The target is an aldehyde dehydrogenase from Beijerinckiaceae, possibly a single domain of it.

Target sequence: MAEKRVVDEGNQDDMGRILGYYVYADTEIWFEDDKVSRKDGPAVITPDGVERYYVNGKEITVEVRDFFAEHRWNPKKALSTPEKVAAFQEKFCK

Starting nanobody, numbered sequentially along the chain: QVQLQESGGGLVQPGGSLRLSCAASGTDIGGKFMGWYRQAPGKERELVASIVVPDITKYAESVEGRFTISRDNVKNTLYLQMNSLKPEDTAMYYCRDESSRSWGQGTQVTVSS

The predicted pose of the binder on its target:
């Protein structure tokens, strides 16, 4: 299980990018290419457990929840298999 | 290359308000980790406020409740609303794109009677 990090000015890779999994203001946040983004799960999880989806810095939570409902996927397990992740990425990450 | 341009500083009396702006170019700041810092004479630069997404922000204890960081993604501009200003808020204020480690040139805020 990956260890959580606190986001601050020192949380950058060798190329100056903020990448990976962090805790900020008690909120779990994923970054990809310097923006809030996650392609295999929710990019933001607030302390009350609300899950929000971002790709390339844009929030797509409503669209993602609609997509899960259309496929009749349980939101808690929606992206649990490679096939479901691939479908998610095809829809939202092109 | 990311470029940041601060504006809105000035001379203000204690209790007054100012809104700082940081216009960004060379990158879209939506969803990026951004911050405001300040540096008073003889002191190290310190974090004032930071933002990742609209409702997820952090503030230095000394400014909590008085300052508000926000972002307008359409104008590609970061803001710092400063209310109830005190002489100890006097400093050069800088915006920063935390991911590129880019700084603006700074804007001076002077709070004096």
């Amino acid at each position: 299980m990956a260890e959580k990090r606190v986001v601050d000015e020192g949380n950058q890779d060798d190329m100056g990018r903020i990448l990976g999994y962090y805790v900020y203001a008690d909120t779990e946040i994923w970054f990809e290419d310097d923006k809030v983004s996650r392609k295999d799960g929710p990019a933001v999880i607030t302390p009350d457990g609300v899950e929000r989806y971002y790709v390339n810095g844009k929030e797509i939570t409503v669209e993602v929840r609609d997509f899960f409902a259309e496929h009749r996927w349980n939101p808690k397990k929606a992206l649990s298999t490679p096939e479901k992740v691939a479908a998610f990425q095809e829809k939202f990450c092109k | 290359q990311v470029q940041l341009q601060e504006s809105g500083g000035g001379l203000v009396q204690p209790g007054g308000s100012l809104r700082l702006s940081c216009a960004a170019s060379g990158t879209d700041i939506g969803g990026k980790f951004m911050g405001w810092y300040r540096q008073a004479p003889g002191k190290e630069r310190e974090l004032v406020a930071s933002i990742v997404v609209p409702d997820i922000t952090k503030y230095a204890e000394s400014v909590e409740g008085r300052f508000t960081i926000s972002r307008d993604n359409v104008k590609n501009t970061l803001y710092l609303q400063m209310n109830s200003l005190k002489p100890e808020d006097t400093a050069m204020y800088y915006c920063r794109d935390e991911s590129s480690r880019s700084w603006g040139q700074g804007t001076q805020v002077t709070v004096s009677s």

All structures here are computed, and so is every verdict on whether a swap strengthens, weakens or maintains binding; nothing is measured.

## Mutant 1: positions 30 and 58

The nanobody takes two swaps, G to N at position 30 in CDR1 and K to Y at position 58 in CDR2. G30 only grazes target K35 and G57, while binder K58 packs against target Y24 and A25 and makes a backbone hydrogen bond with Y24.

The result is a predicted loss, so the starting design remains the parent sequence. The binder shifts, N30 adds nothing, and Y58 has no stable contact. The ring may fit less well than the flexible lysine, though the swaps are not tested separately.

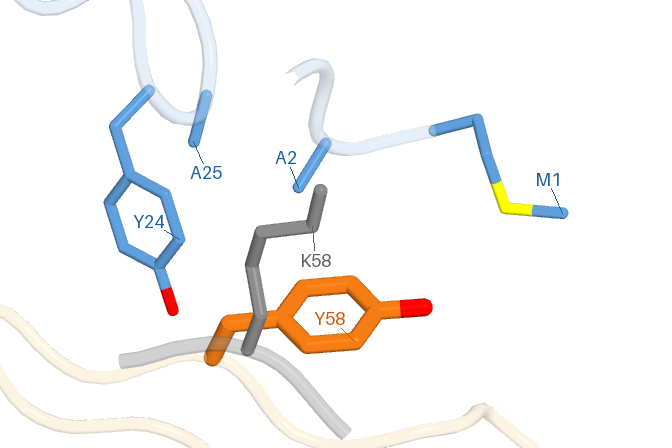
K to Y at position 58 near target Y24 and A25, with the old side chain gray, the new one orange and target residues blue. The close-ups each come from a single predicted structure, whose polar contacts are dashed; some don't hold up in repeat predictions, and the text doesn't count them.

## Mutant 2: positions 30 and 53

This mutant has G to E at position 30 and V to L at position 53 in CDR2. G30 is at the fringe of target K35 and G57, and V53 rests against target Y54.

Predicted affinity is higher, and both swaps enter the parent sequence. In a shifted pose, E30 forms a salt bridge with target K58 and a backbone hydrogen bond with target K35, on which binder D28 now also packs. L53 reaches target V36 as well as Y54. Charge pairing and wider hydrophobic contact may both contribute.

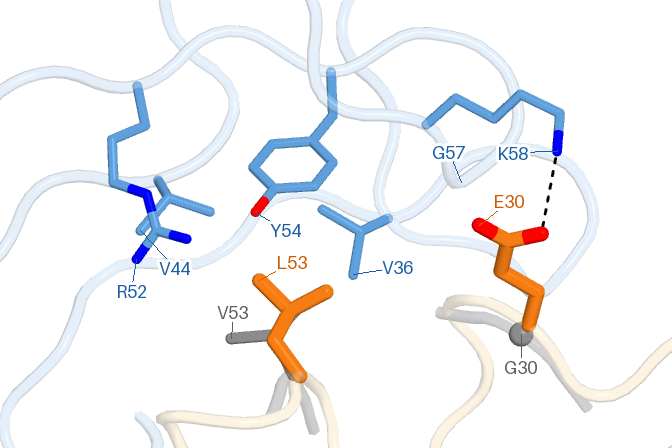
G to E at position 30 and V to L at position 53, with target V36, Y54 and K58.

## Mutant 3: positions 51 and 53

CDR2 receives I to N at position 51 and L to R at position 53. I51 makes a backbone hydrogen bond with target Y24, and L53 lies against target V36 and Y54.

The mutant underperforms badly in silico, with no reliable binding pose. Both swaps replace hydrophobic side chains with polar ones, and arginine would bring a positive charge near target R52. Either swap could be responsible.

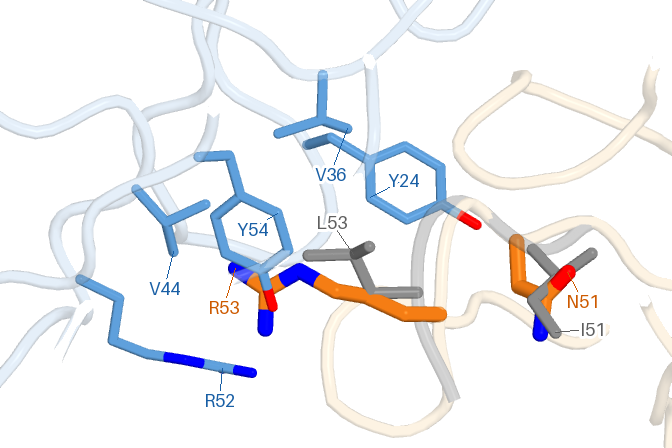
I to N at position 51 and L to R at position 53, with target Y24, V36, R52 and Y54.

## Mutant 4: positions 33 and 50

The swaps are F to L at position 33 in CDR1 and S to L at position 50 in CDR2. F33 packs against target Y24 and F31. S50 also sits against Y24 and makes two hydrogen bonds with it, one involving backbone.

This pair is expected to reduce affinity. The binder moves, leaving L33 brushing target M15 and L50 against target I18. Binder V52 loses target Y24 and I29, and binder E30 loses its bond to target K35. Leucine is bulkier than serine and lacks its hydroxyl, which may unseat the binder from Y24.

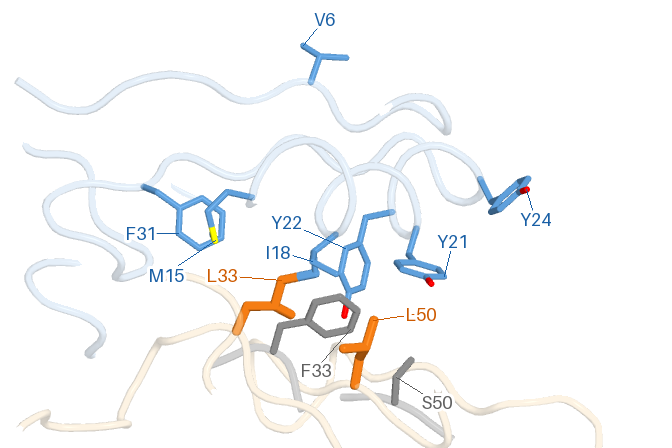
F to L at position 33 and S to L at position 50, with target M15, I18, Y24 and F31.

## Mutant 5: positions 31 and 33

CDR1 takes G to L at position 31 and F to N at position 33. G31 is hydrogen-bonded to target V36, backbone to backbone, and F33 meets the rings of target Y24 and F31.

A large predicted loss follows, and the model cannot place the binder with confidence. Leucine may crowd the close backbone approach, while asparagine is probably a poor partner for the hydrophobic patch.

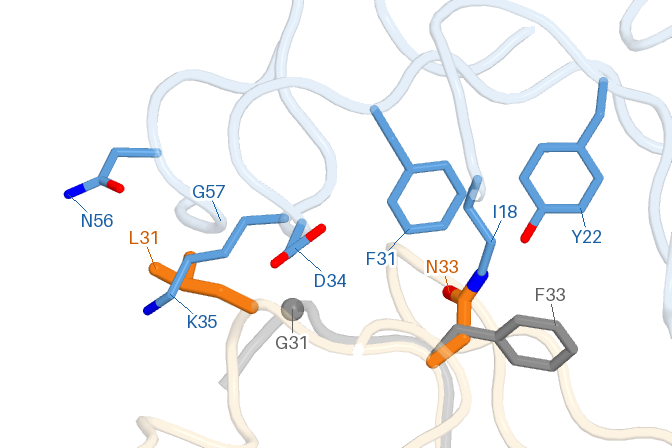
G to L at position 31 and F to N at position 33, with target I18, F31, K35 and G57.

## Mutant 6: position 31

The only swap is G to Q at position 31, where the glycine backbone pairs with that of target V36.

Predicted affinity is much lower. Q31 rests on target G57, the V36 bond is gone and the pose shifts. Binder E30 loses its links to target K35 and K58, and binder D28 stops packing on K35. Glycine probably allows a close approach or backbone shape on which the neighboring CDR1 contacts depend.

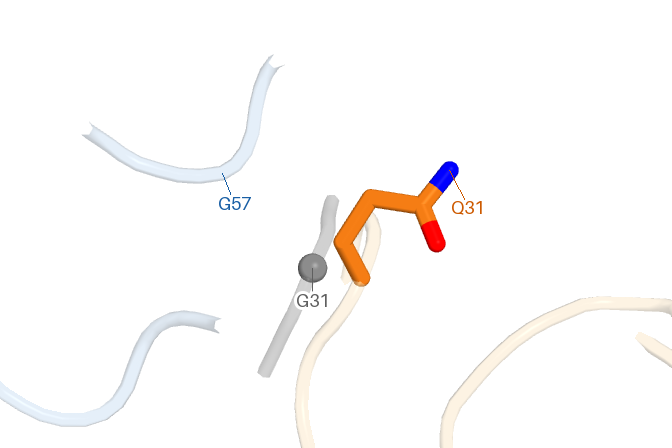
G to Q at position 31, with target G57.

## Mutant 7: positions 50 and 51

Here S to N at position 50 accompanies I to F at position 51. Both original residues hydrogen-bond with target Y24, and S50 also packs against it.

In silico, the mutant underperforms by a wide margin and finds no dependable pose. Asparagine can form hydrogen bonds, but both new side chains are larger and may distort this stretch of CDR2 beside Y24.

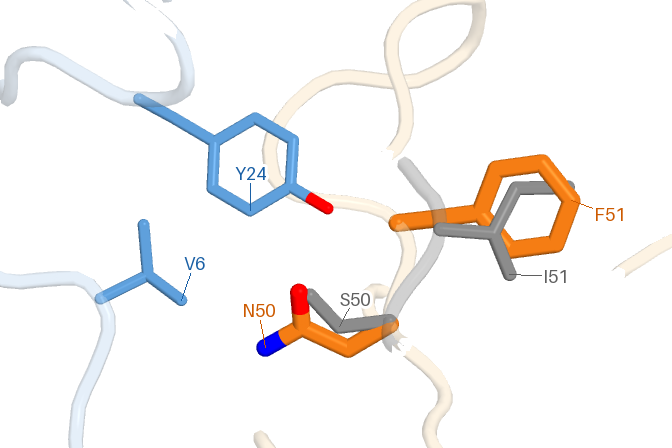
S to N at position 50 and I to F at position 51, with target V6 and Y24.

## Mutant 8: position 53

A single swap, L to W at position 53, replaces the side chain that sits against target V36 and Y54.

It is expected to reduce affinity sharply, and no trustworthy complex emerges. Tryptophan is hydrophobic too, so the likely problem is the size and rigidity of its double ring.

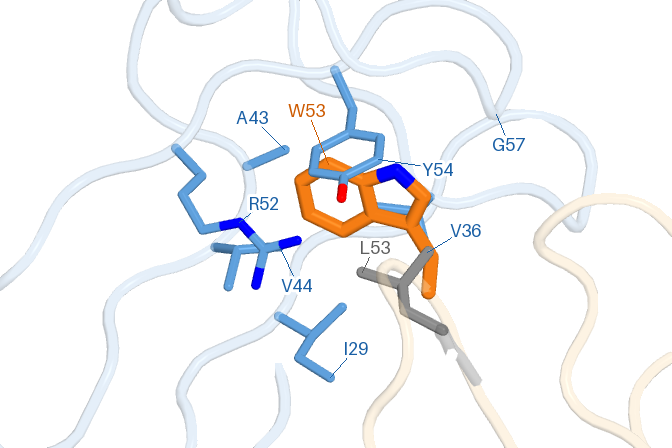
L to W at position 53, with target V36, V44, R52 and Y54.

## Mutant 9: position 99

CDR3 takes S to G at position 99. In the parent sequence, the serine packs against target D34.

This gives a predicted gain, and G99 is carried forward. The glycine hardly reaches D34, and binder D28 no longer packs on target K35, so the contacts do not explain the improvement. Extra backbone freedom in CDR3 is one possibility.

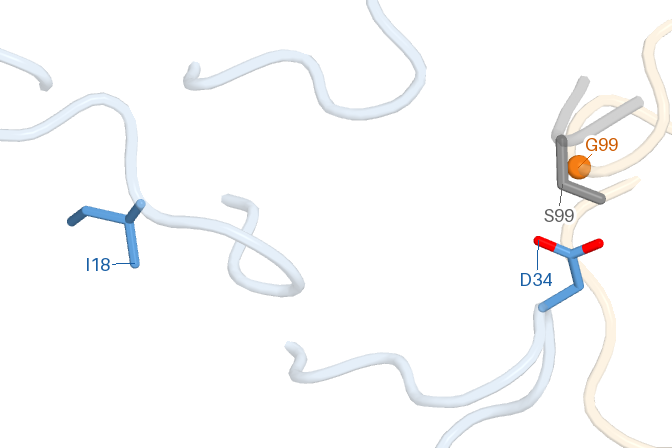
S to G at position 99, with target I18 and D34.

## Mutant 10: positions 30 and 53

This mutant combines E to G at position 30 with L to I at position 53. E30 forms a salt bridge with target K58, and L53 contacts target V36 and Y54.

The predicted loss is large. G30 cannot make the salt bridge, and I53 keeps Y54 but trades V36 for target V44. Binder S50 also loses its backbone hydrogen bond with target Y24. The missing charge and isoleucine's earlier branch point could each matter.

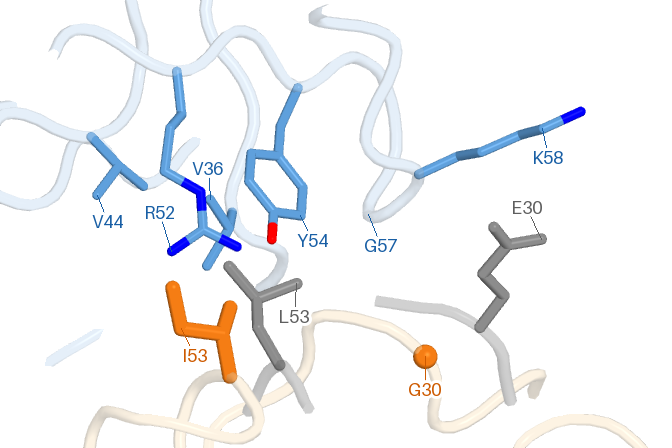
E to G at position 30 and L to I at position 53, with target V36, V44, Y54 and K58.

## Mutant 11: positions 53 and 58

The swaps are L to Y at position 53 and K to L at position 58. L53 packs on target V36 and Y54, and binder K58 lies along target Y24 and A25.

Predicted affinity falls steeply, with no well-defined pose. Tyrosine may be too bulky at 53, as tryptophan appears to be, but removing the lysine could also contribute.

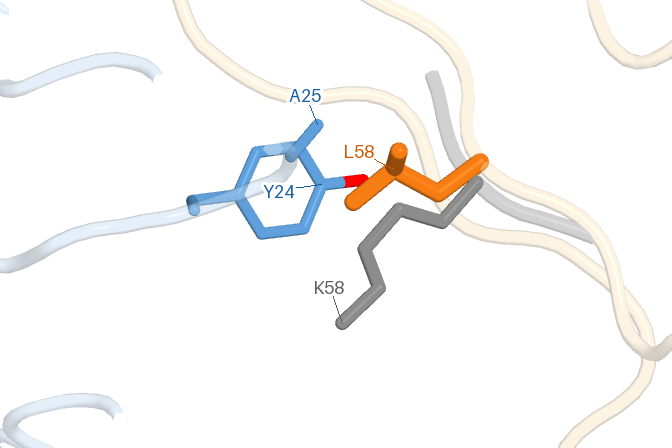
K to L at position 58, with target Y24 and A25.

## Mutant 12: positions 30 and 52

E to N at position 30 comes with V to I at position 52 in CDR2. E30 pairs with target K58, while V52 nestles against target Y24, I29 and F31.

The mutant underperforms the parent sequence in silico. I52 keeps the same partners, but neutral N30 only skims target K35 and G57. Binder S50 loses its backbone bond with target Y24, and binder K58 leaves target A25. The missing salt bridge is a plausible cause, though the extra bulk at 52 may also disturb CDR2.

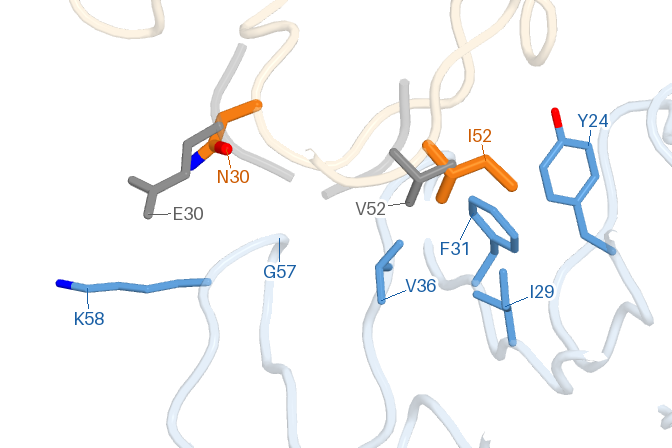
E to N at position 30 and V to I at position 52, with target Y24, I29, F31 and K58.

## Mutant 13: positions 51 and 101

This mutant carries I to L at position 51 and R to Y at position 101 in CDR3. In the current parent sequence, I51 only brushes target Y24, and R101 has no consistent partner.

Predicted affinity is lower. L51 touches Y24 just as lightly, while Y101 packs against target Q12 and hydrogen-bonds with it. The contacts do not account for the loss, and a new hydrogen bond evidently does not guarantee a predicted gain.

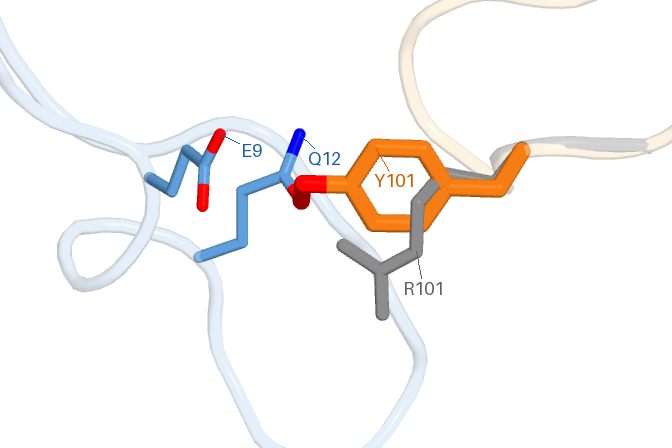
R to Y at position 101, with target E9 and Q12.

## Mutant 14: positions 31 and 101

G to D at position 31 is paired with R to E at position 101. G31 makes the backbone bond with target V36, and R101 makes no lasting contact.

Together they are expected to reduce affinity greatly, and the binder's placement becomes uncertain. Aspartate may obstruct the approach to V36, although this mutant cannot separate that from the charge reversal at 101.

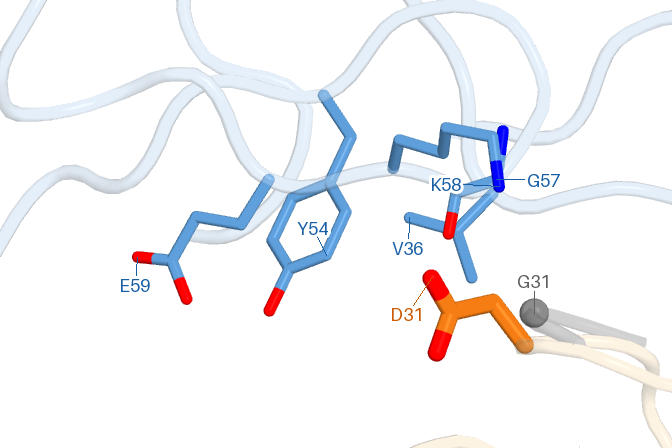
G to D at position 31, with target V36, Y54, G57 and K58.

## Mutant 15: position 31

Now G to D at position 31 stands alone, replacing the glycine bonded to the backbone of target V36.

The outcome is a large predicted loss, again without a reliable pose, so this swap is enough without the one at 101. Although target K35 and K58 are nearby, any attraction to them apparently cannot make up for losing glycine.

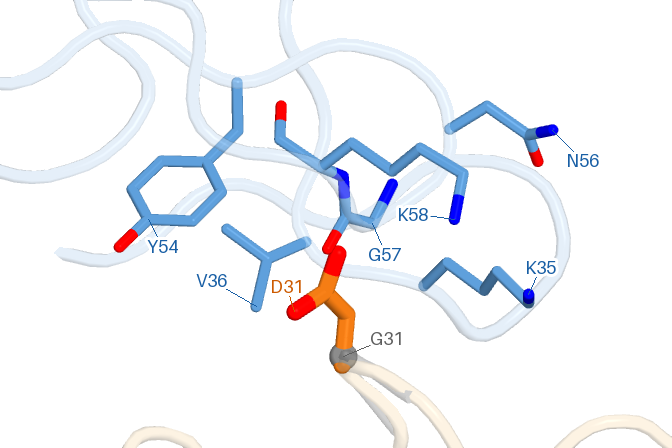
G to D at position 31, with target K35, V36 and K58.

## Mutant 16: position 53

L to W at position 53 returns, this time in the parent sequence containing G99. The leucine still contacts target V36 and Y54.

Once more, predicted affinity is far lower and the model settles on no pose. The repeat supports a size limit at this position.

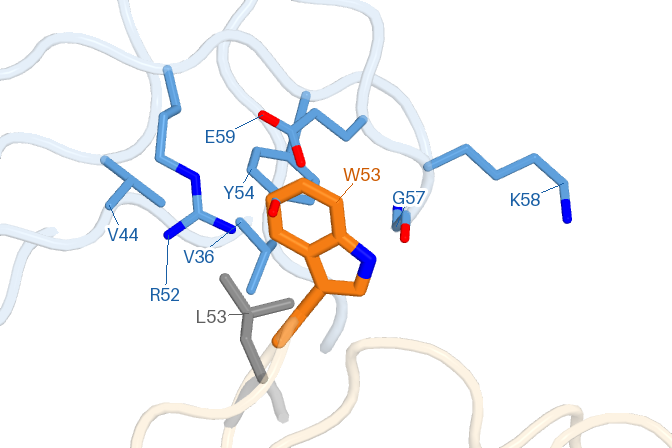
L to W at position 53, with target V36, V44, R52 and Y54.

## Mutant 17: positions 33 and 57

The swaps are F to L at position 33 and T to Y at position 57 in CDR2. F33 packs against target Y24 and F31, and T57 lightly touches target Y24 and A25.

This mutant outperforms in silico and becomes the parent sequence. L33 packs on target I18 and Y24, while Y57 stays as marginal as the threonine. Leucine may suit the patch, but neither swap can be credited alone. Its acceptance here suggests that S to L at position 50 was the greater problem in mutant 4.

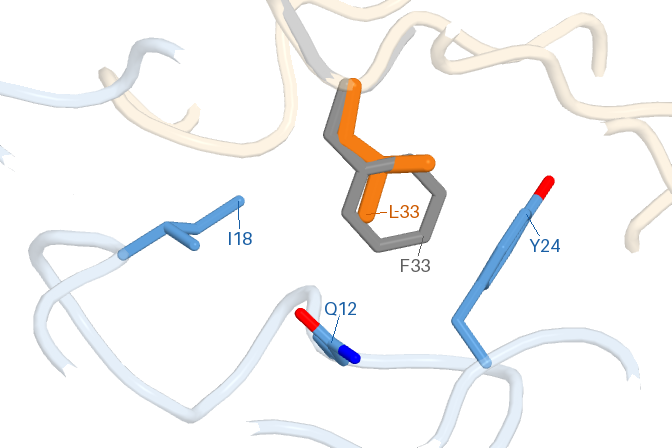
F to L at position 33, with target Q12, I18 and Y24.

## Mutant 18: positions 31 and 32

CDR1 receives G to D at position 31 and K to Q at position 32. G31 bonds to the backbone of target V36. K32 packs against target D34 and K35 and forms a salt bridge with D34.

The predicted loss is severe, and no credible pose remains. Glutamine cannot keep the salt bridge, but D31 alone gave a similar result, so the cost of Q32 is unknown.

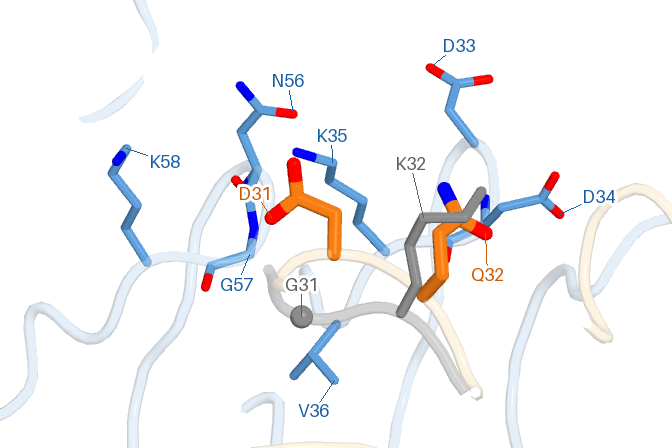
G to D at position 31 and K to Q at position 32, with target D34, K35 and V36.

## Mutant 19: positions 32 and 52

This mutant has K to R at position 32 and V to D at position 52. K32 pairs with target D34 and rests on target K35, while V52 packs against target Y24, I29 and F31.

These swaps are expected to reduce affinity heavily, and the model gives no convincing complex. Arginine preserves the charge, so the likelier cause is a carboxylate pushed into the hydrophobic patch, though neither swap is isolated.

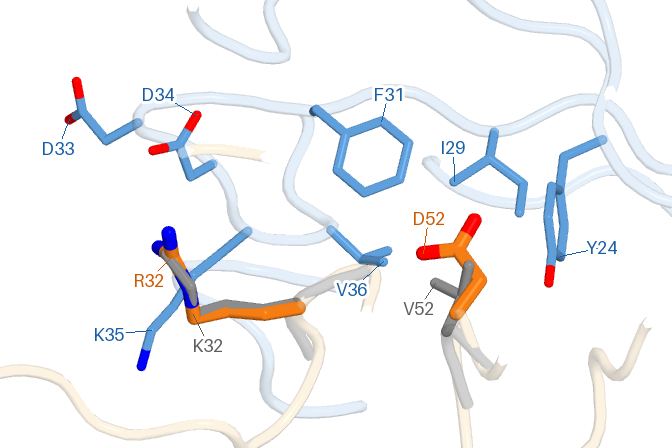
K to R at position 32 and V to D at position 52, with target Y24, I29, F31 and D34.

## The best design and what the target favors

Mutant 17 is the best design, with a confidently modelled interface and much higher predicted affinity than the start. It carries E30, L33, L53, Y57 and G99.

Final sequence: QVQLQESGGGLVQPGGSLRLSCAASGTDIEGKLMGWYRQAPGKERELVASIVLPDIYKYAESVEGRFTISRDNVKNTLYLQMNSLKPEDTAMYYCRDEGSRSWGQGTQVTVSS

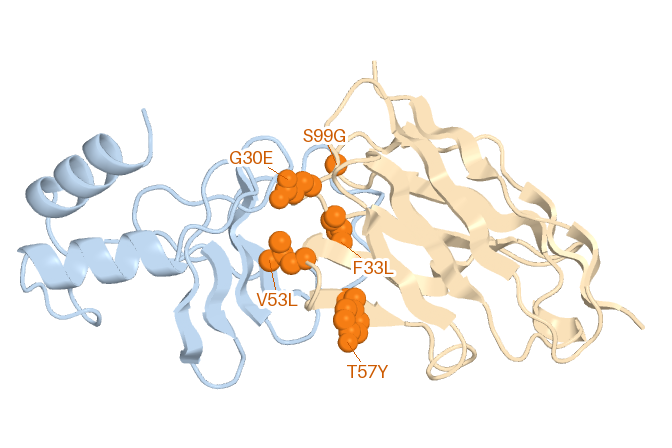
The final complex, with the target pale blue, the binder pale orange and side chains that differ from the start as orange spheres.

The predictions favor moderately sized hydrophobic side chains around target Y24. Binder V52 meets target Y24, I29 and F31, binder L33 meets I18 and Y24, and binder I56 meets Y24, T27 and I29. Small, polar S50 and the backbone of I51 supply hydrogen bonds to Y24, with binder K58 packed alongside. At binder position 53, leucine is favored against target V36 and Y54.

In CDR1, the predictions strongly favor glycine at 31, paired with the backbone of target V36. Complementary charges complete the modelled interface: binder D28 with target K35, binder E30 with target K58, binder K32 with target D34, and, in CDR2, binder D55 with target R52. CDR3 makes little contact, and the preference for G99 is unexplained.

The clearest things to avoid, by these predictions, are a side chain at binder position 31 and tryptophan at 53. Evidence from paired swaps also argues against enlarging S50, removing the charge at 30, replacing binder K58, and putting polar or charged residues at 33, 52 or 53.